# Side-chain swaps in a nanobody against CheW

A methionine reaches out from a strand of the chemotaxis protein CheW from Dyella, offering a flexible, greasy side chain for a nanobody to lean on. All structures here are computer predictions, and every outcome is calculated from the modelled interface rather than measured.

Target sequence: MSDTPDTLRTRYLTLILGDDLYAVPLGAVKEIRGSCASVALEGVPPYVVGRLDQPGVAAPVVDLRRRLDMPQAHAGAPSVHVLLERGKRPLVVRADAVADVVDLGIPDEPGTTEGPDARADLAWLRGAAAAADRMVLMLDVDQLVAPADRAAVDAAIAADRARAA

Starting nanobody: EVQLVESGGGLVQPGGSLRLSCAASGFTISRGAMSWVRQAPGKGLEWIGTIIPGGITLYNPSLKSLVTISRDNSKNTLYLQMNSLRAEDTATYYCAANRYVGIHTGSGGYDYWGQGTTVTVSS

The predicted pose of the binder on its target:
């Protein structure tokens, strides 16, 4: 399925993690699932819980609670998986639930880091925007696998796929 | 109706510390983005910092070592702790609720403002 860049660039799918709402660009959303068959990977950061077990798709599964250093949900708590693709790397994010599609009035564009005092520990976060009666935390999808971890994640997926052949 | 009311301003000696409060009503601060902004006499507005949902705080890099922003969700109150105060910190201090916050710019549009509280740093 091709990525269509002119689909309402200010619209976002909101995800629930604990008491807060997070947003991913709607145009990046390819599929939403309750369950996700995954294959464990070795040599990956703790927030990568595996890869999607789907022919033709090499997508790591990122547990957002772990990526954002949040307390883990208790065993058996429901979760949702969202397959995201922006033309470079497909990825699956795991969250507590999906909420709604909202128009934040802010285009899905790469942010610009301003100077040496930028919060490097918040690379995954673009900012926050109001939707109705609350703020939504806007995720930077391209930074959900941290840059320092990308080579290790890519290598782990490649090694796993070679083993499955 | 949203109301933001700052308090805690006054006269303080150089090197001193002060904690400002911003009581909010008609607005749940744990679900919003809240900022502190100040205006020195004869100067423009200067953004101090912002707290967003999840407790993430952003600071003006030039003020980062002097200030701490926190909130008490049970009291629906935002705080600004200021330390090692200098004469140039004399200003009217405002709290404000943001419509948008850019993570790397540290500020955004403001929907609601308080009336401000004046801090004077003088020997």
């Amino acid at each position: 399925m091709s990525d269509t860049p002119d689909t309402l660039r200010t619209r976002y799918l909101t995800l629930i993690l604990g008491d807060d709402l997070y947003a991913v660009p709607l145009g990046a959303v390819k599929e939403i699932r309750g369950s996700c068959a995954s294959v464990a990977l070795e040599g990956v950061p703790p927030y990568v819980v595996g890869r999607l077990d789907q022919p033709g798709v090499a997508a790591p599964v990122v547990d957002l609670r772990r990526r954002l250093d949040m307390p883990q949900a208790h065993a058996g708590a429901p979760s949702v998986h969202v397959l995201l693709e922006r033309g470079k790397r497909p990825l699956v994010v795991r969250a507590d639930a999906v909420a709604d599609v909202v128009d934040l009035g802010i285009p899905d564009e790469p942010g610009t880091t301003e100077g040496p005092d930028a919060r490097a520990d918040l690379a995954w976060l673009r900012g926050a925007a109001a939707a109705a009666d609350r703020m939504v935390l806007m995720l930077d999808v391209d930074q959900l696998v941290a840059p320092a971890d990308r080579a290790a994640v890519d290598a782990a997926i490649a090694a796993d796929r070679a083993r499955a052949a | 109706e949203v109301q933001l009311v700052e308090s805690g301003g006054g006269l303080v000696q150089p090197g001193g510390s002060l904690r400002l409060s911003c009581a909010a009503s008609g607005f749940t601060i744990s679900r919003g983005a809240m900022s502190w902004v100040r205006q020195a006499p004869g100067k423009g507005l200067e953004w101090i910092g912002t707290i967003i949902p999840g407790g993430i705080t952003l600071y003006n890099p030039s003020l980062k070592s002097l200030v701490t922003i926190s909130r008490d969700n049970s009291k629906n109150t935002l705080y600004l702790q200021m330390n090692s105060l200098r004469a140039e910190d004399t200003a009217t201090y405002y709290c404000a609720a943001n419509r948008y916050v850019g993570i790397h710019t540290g500020s955004g549009g403001y929907d609601y403002w308080g009336q401000g509280t004046t801090v004077t740093v003088s020997s």

Numbering runs sequentially along each chain, with no antibody scheme. That methionine, CheW's Met135, initially meets the nanobody's first two binding loops, CDR1 and CDR2. The third, CDR3, pairs its backbone with the target strand from Arg126 to Ala130. Each mutant is made from the best design so far, the incumbent, and compared with it. All swaps are in the nanobody.

## G54R

Gly54 in CDR2, which only grazes CheW's Asp20, becomes arginine. The mutant scores far above the start and becomes the incumbent.

Arg54 hydrogen-bonds to the backbone of target Leu68 and lies against Met70 and Leu137. Arginine probably suits this spot because its hydrocarbon stem can cover nonpolar surface while its tip reaches a polar partner.

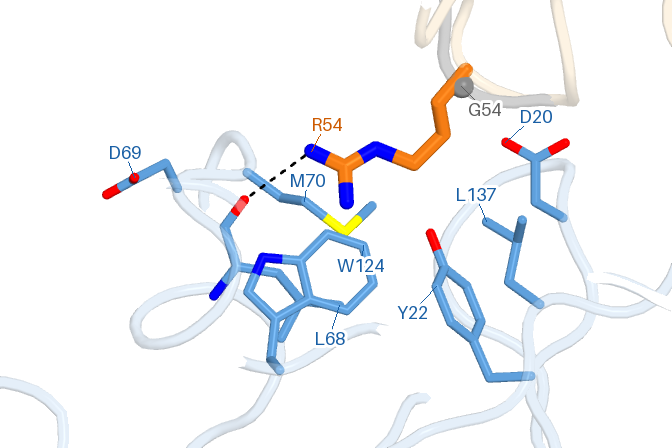
G54R, with the old residue in gray, the new one in orange and target residues in blue, including Asp20, Leu68, Met70 and Leu137. Throughout, dashed lines are the polar contacts of just the one model drawn; a bond that most other predictions lack is treated as absent in the text.

## R54Y

Tyrosine replaces the same Arg54, which bonds to target Leu68 and covers Met70 and Leu137. Predicted affinity is far lower, so arginine stays.

The mutant cannot be placed reliably on CheW, leaving no contacts to interpret. A rigid ring may be unable to follow arginine's path.

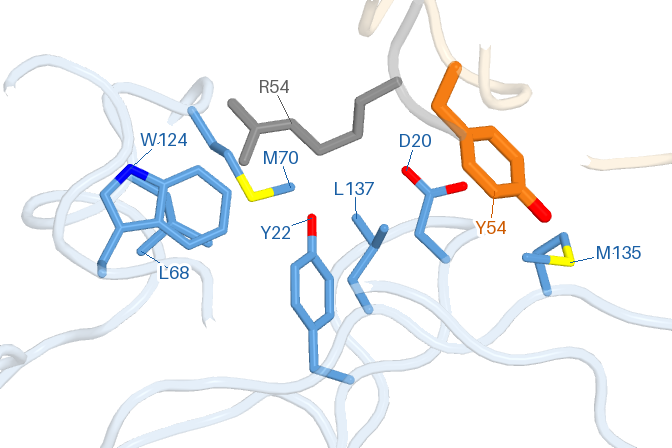
R54Y near CheW's Tyr22, Leu68, Met70 and Leu137.

## P53I and I103A

Pro53 in CDR2, resting on target Met135 and Leu137, becomes isoleucine. Ile103 in CDR3, which touches target Leu122, Leu125 and Arg126, becomes alanine. The predicted effect is positive, and both swaps carry forward.

Ile53 keeps proline's partners and adds CheW's Asp20. Ala103 loses target Leu122 but retains a backbone hydrogen bond with Arg126. Elsewhere, the nanobody's Arg54 gains a hydrogen bond to target Tyr22 and its His104 gains one to the backbone of target Leu125, while CDR1 loosens against Met135. Fuller packing at 53 or resettled loops could be responsible, but neither swap is tested alone.

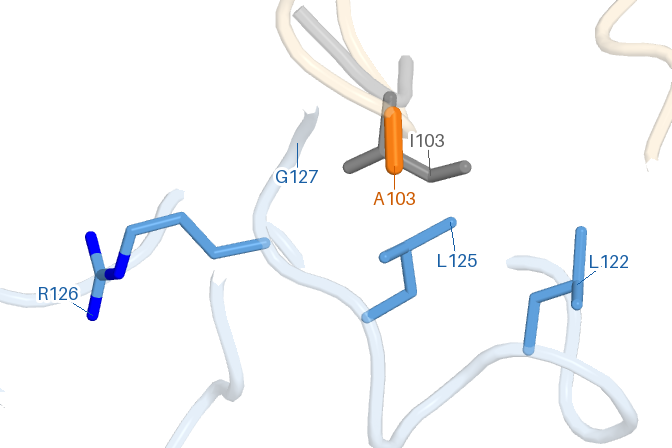
I103A beside CheW's Leu122, Leu125, Arg126 and Gly127.

## R31N and Y100I

Arg31 in CDR1, now salt-bridged to target Asp133, becomes asparagine. Tyr100 in CDR3, lying against target Ile106 and Ala129, becomes isoleucine. The pair scores far below the incumbent and is dropped.

Asn31 merely brushes CheW's Arg134 and Met135, and Ile100 holds only Ile106. The cost may come from the lost charge pair, the lost aromatic surface or both.

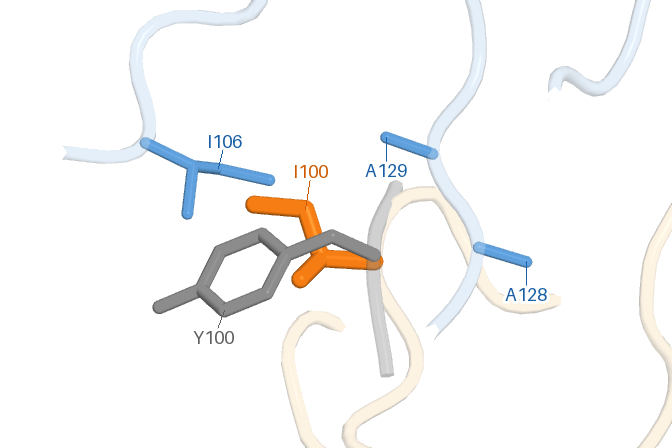
Y100I with target Ile106, Ala128 and Ala129.

## G102D

Gly102 in CDR3, in faint contact with target Arg126 and Gly127, becomes aspartate. The swap is expected to help, and it joins the incumbent.

Asp102 only skims CheW's Thr112, Arg126 and Gly127, and nanobody Ala103 stops resting against Arg126, so the contacts do not explain the gain. Longer-range attraction to that arginine, or a less floppy loop, is plausible.

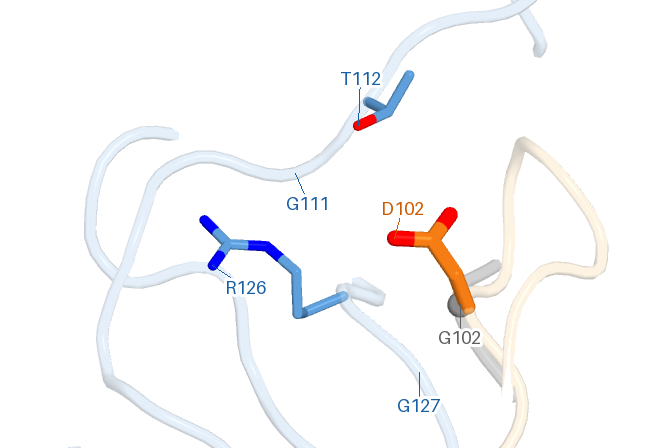
G102D near target Thr112, Arg126 and Gly127.

## I52L and G109D

Ile52 in CDR2, touching target Ala128 and Leu137, becomes leucine. Gly109 in CDR3, with no lasting target contact, becomes aspartate. Predicted affinity is higher, and both swaps are kept.

Leu52 keeps CheW's Ala128 and trades Leu137 for Met135, while Asp109 still has no steady partner. Nanobody Arg99 gains a hydrogen bond to the backbone of target Leu104, and Tyr100 leaves target Ala129. Leucine's branching may fit better, or aspartate may influence the loop indirectly; their shares cannot be separated.

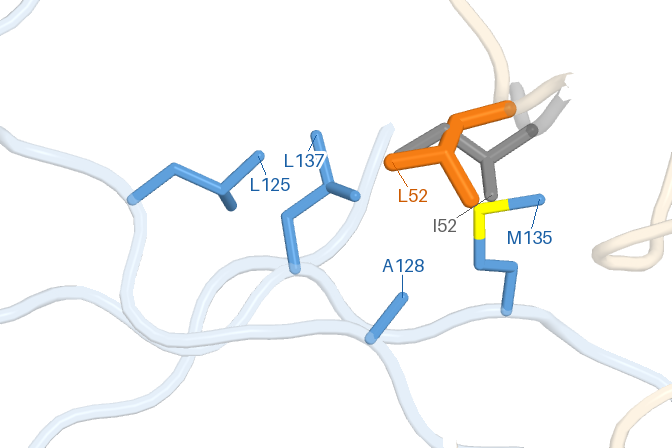
I52L among CheW's Leu125, Ala128, Met135 and Leu137.

## V101L and H104I

In CDR3, Val101 pairs its backbone with target Ala128 and becomes leucine. His104, which touches target Thr113 and Leu122 and hydrogen-bonds to the backbones of Leu122 and Leu125, becomes isoleucine. The predicted effect is strongly negative, and the incumbent stands.

No trustworthy complex emerges. Leucine favors strand geometry less than valine does, and isoleucine's side chain cannot hydrogen-bond, so either swap might unsettle the loop.

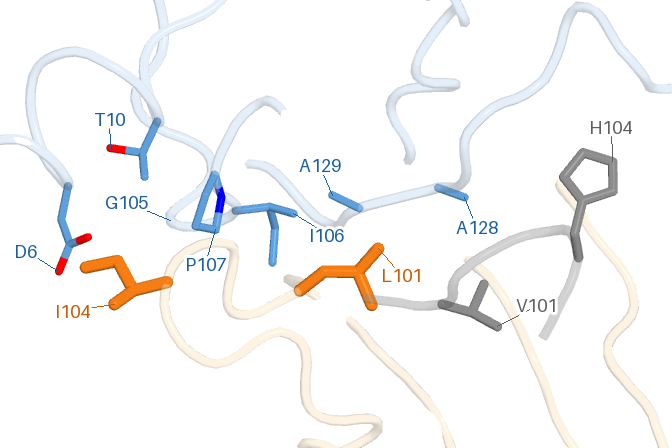
V101L and H104I laid onto the incumbent's pose, with target residues including Ile106, Ala128 and Ala129.

## R99W

Tryptophan replaces Arg99 in CDR3, which bonds to the backbone of target Leu104 and pairs its own backbone with Ala130. This mutant scores far below the incumbent and is set aside.

Trp99 keeps the pairing and presses on CheW's Ala130, but the Leu104 bond disappears. Nanobody Leu52 also shifts from target Met135 to Leu137. The bulky ring probably fits poorly where a slender, positive side chain sat.

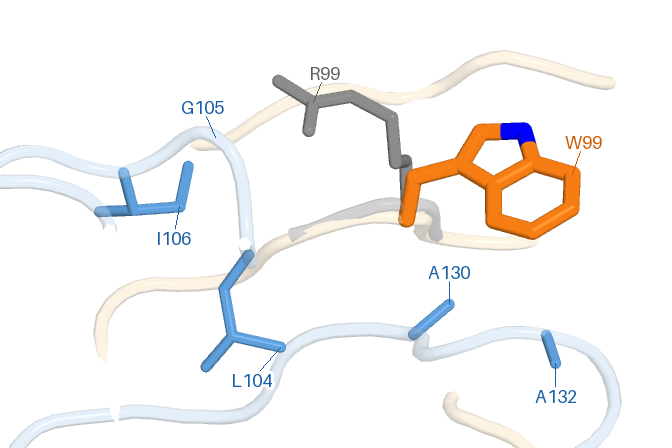
R99W beside target Leu104, Ile106 and Ala130.

## D102A and H104G

Asp102, lightly touching target Arg126 and Gly127, becomes alanine. His104, engaged with target Thr113, Leu122 and Leu125, becomes glycine. Together they are expected to hurt badly, and neither is kept.

The prediction settles on no dependable arrangement. Removing a negative charge and histidine's hydrogen bonds at once may leave this stretch of CDR3 with too little to hold it.

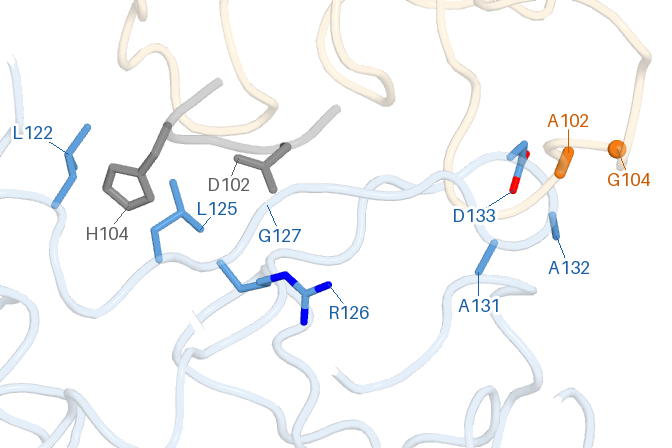
D102A and H104G overlaid on the incumbent's pose, with target residues including Leu122, Leu125 and Arg126.

## R99K

Arg99, with its bonds to the backbones of CheW's Leu104 and Ala130, becomes lysine. Predicted affinity is essentially unchanged, and the incumbent remains.

Lys99 preserves the pairing with Ala130 but loses the Leu104 bond, and nanobody Arg54 loses its bond to target Tyr22. Both bonds therefore look dispensable. Set beside tryptophan, lysine suggests that a flexible shape or positive charge is what counts at 99.

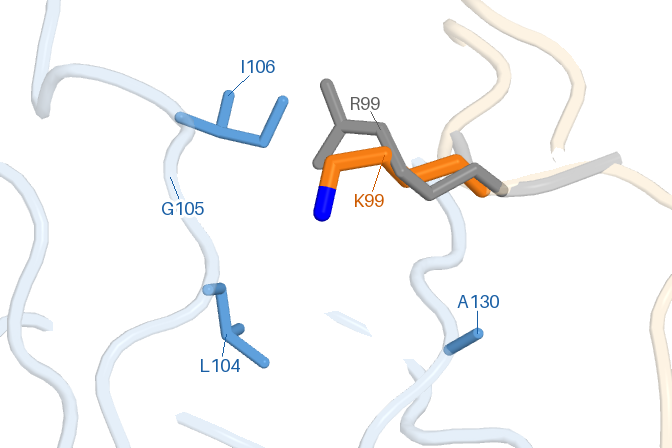
R99K with CheW's Leu104, Gly105, Ile106 and Ala130.

## T57F

Thr57 in CDR2, whose backbone hydrogen-bonds to target Arg119, becomes phenylalanine. The mutant scores about level with the incumbent, so threonine stays.

Phe57 makes the same bond and adds nothing. A contact made through the main chain is likely indifferent to this change of side chain.

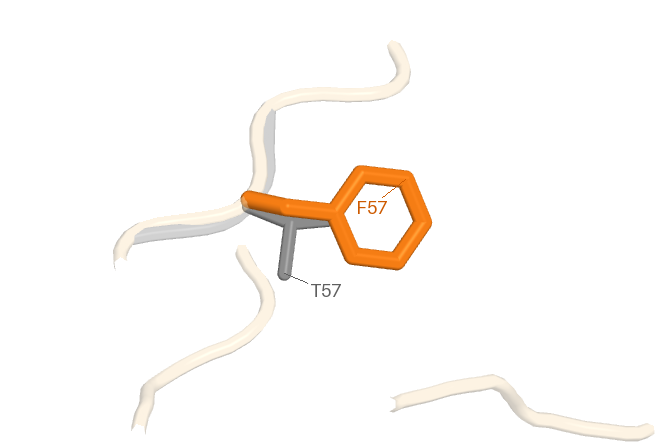
T57F, with no target residue close enough to be drawn.

## G32T

Gly32 in CDR1, just brushing target Met135, becomes threonine. The predicted effect is neutral, and the swap is not adopted.

Thr32 remains at the fringe of that methionine. Nanobody Arg31 gains contact with target Arg134, while Arg54 loses its bond to target Tyr22. There seems to be room for a small side chain, but little for it to grip.

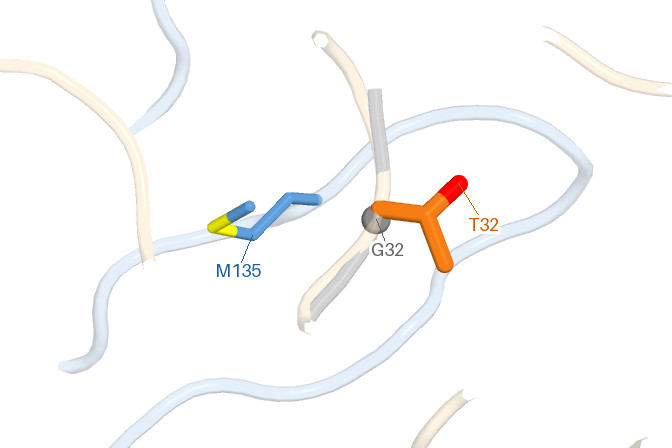
G32T next to CheW's Met135.

## R54I and N98Y

Arg54, bonded to target Tyr22 and Leu68 and lying on Met70, becomes isoleucine. Asn98 in CDR3, grazing target Ala130, becomes tyrosine. Predicted affinity is much lower, and both swaps are discarded.

Ile54 touches CheW's Asp20 and Leu137 in place of arginine's partners, and Tyr98 still only grazes Ala130. The nanobody's Leu52 and Ile53 lose target Ala128 and Leu137, respectively. Losing arginine's reach is the likelier cause, consistent with glycine and tyrosine at 54, though N98Y may contribute.

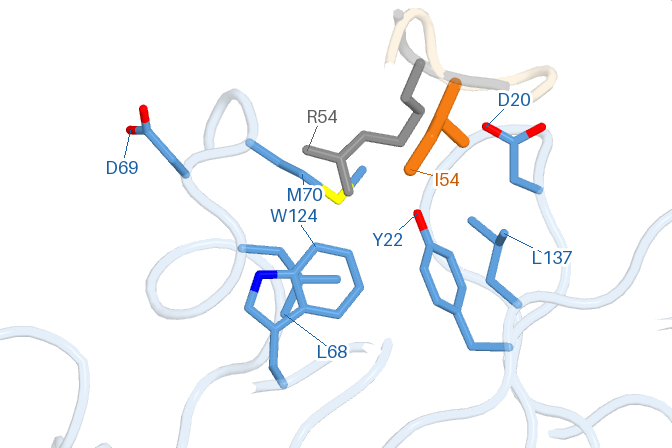
R54I among target Asp20, Tyr22, Leu68, Met70 and Leu137.

## A103D

Aspartate replaces Ala103, which nestles against target Leu125 and pairs its backbone with Arg126. The swap is expected to hurt greatly, so alanine stays.

The modelled placement is too uncertain to read. A likely problem is the cost of stripping water from a charged group beside a leucine. Aspartate is favored at neighboring position 102, which shows how local such preferences can be.

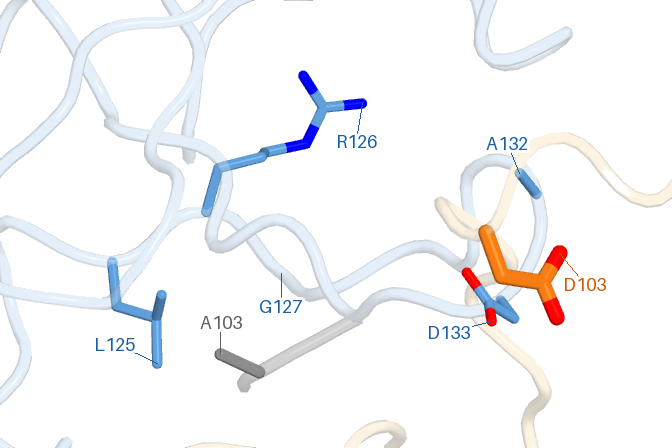
A103D laid onto the incumbent's pose, with target residues including Leu125, Arg126 and Gly127.

## Y100G and D102G

Glycine replaces both Tyr100, now against target Ile106 and Met138, and Asp102, at the edge of target Arg126 and Gly127. The mutant scores far below the incumbent and goes no further.

No reliable binding position is found. The swaps remove a ring and a charge, and may also make this segment too flexible to pair well with CheW's strand.

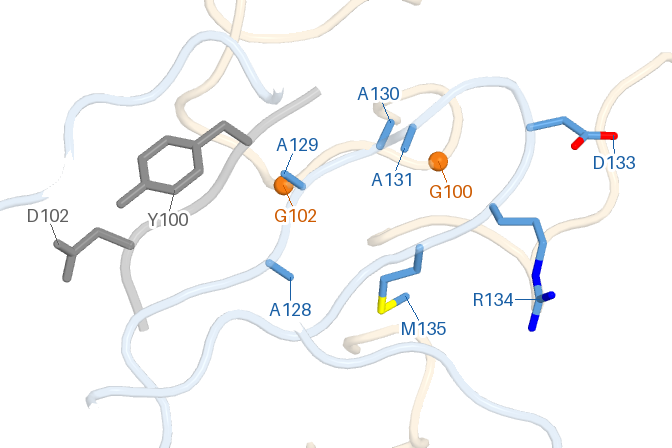
Y100G and D102G superimposed on the incumbent's pose, with target residues including Ala128, Ala129 and Ala130.

## L52W

Leu52, seated against target Ala128 and Met135, becomes tryptophan. The predicted effect is large and negative, and leucine is retained.

Trp52 spreads over CheW's Leu125, Gly127, Ala128 and Leu137 but leaves Met135. Touching more residues need not mean fitting better: the ring may crowd a space suited to leucine or isoleucine.

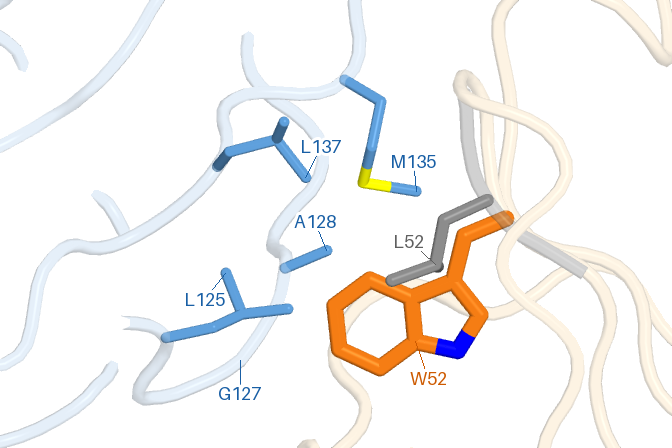
L52W amid target Leu125, Gly127, Ala128, Met135 and Leu137.

## Y100W and H104G

Tyr100, on target Ile106 and Met138, becomes tryptophan. His104, in contact with target Thr113, Leu122 and Leu125, becomes glycine. Predicted affinity is about the same, and the incumbent holds.

Trp100 covers CheW's Ile106 and Ala129, while Gly104 only skims Thr112 and Arg126. Nanobody Asp102 gains a salt bridge with target Arg126. That bridge, unavailable when H104G came with D102A, may offset the missing histidine. The larger ring could also compensate, or histidine may matter less than its contacts suggest.

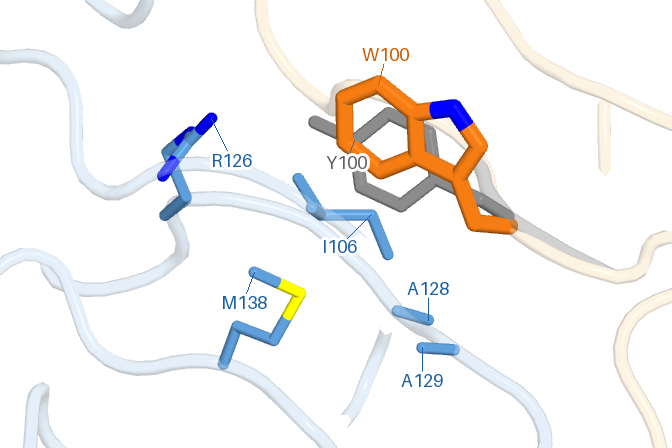
Y100W with CheW's Ile106, Arg126, Ala129 and Met138.

## The resulting design

The best design is the incumbent formed by I52L and G109D, which also carries P53I, G54R, G102D and I103A. It scores far above the start, and its interface is predicted with confidence.

Final nanobody: EVQLVESGGGLVQPGGSLRLSCAASGFTISRGAMSWVRQAPGKGLEWIGTILIRGITLYNPSLKSLVTISRDNSKNTLYLQMNSLRAEDTATYYCAANRYVDAHTGSGDYDYWGQGTTVTVSS

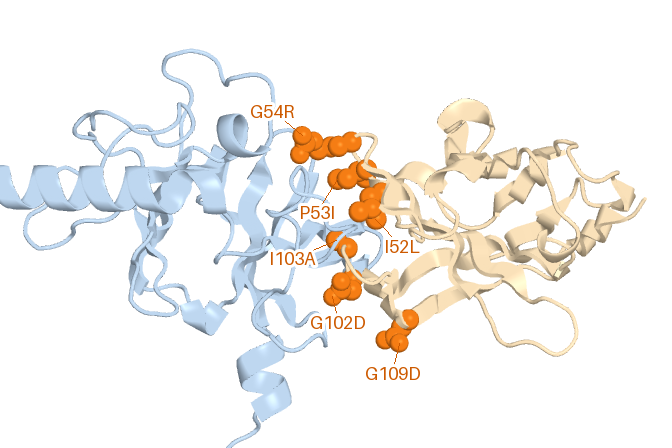
The whole final complex, with CheW in pale blue, the nanobody in pale orange and the side chains that differ from the start as orange spheres.

## What CheW wants from a binder

In CDR2, the predictions favor arginine at 54, the largest gain from a single swap, reaching target Tyr22, Leu68 and Met70. Beside it, medium-sized aliphatic residues at 52 and 53 cover target Ala128, Met135 and Leu137, although each arrived with another swap. The nanobody's Ile56 rests on target Leu122 and Trp124 but is never varied.

In CDR3, they favor backbone pairing from positions 99, 101 and 103 to CheW's Ala130, Ala128 and Arg126. The preferred side chains are arginine or lysine at 99, aspartate at 102 and a nonpolar residue such as alanine at 103. Paired swaps suggest, less firmly, keeping an aromatic ring at 100 and valine at 101. Histidine at 104 is replaceable in at least one setting, and the swaps tried at 32 and 57 make little difference.

The predictions disfavor tryptophan at 52 or 99, aspartate at 103, giving up arginine at 54, and stripping away Asp102 together with Tyr100 or His104.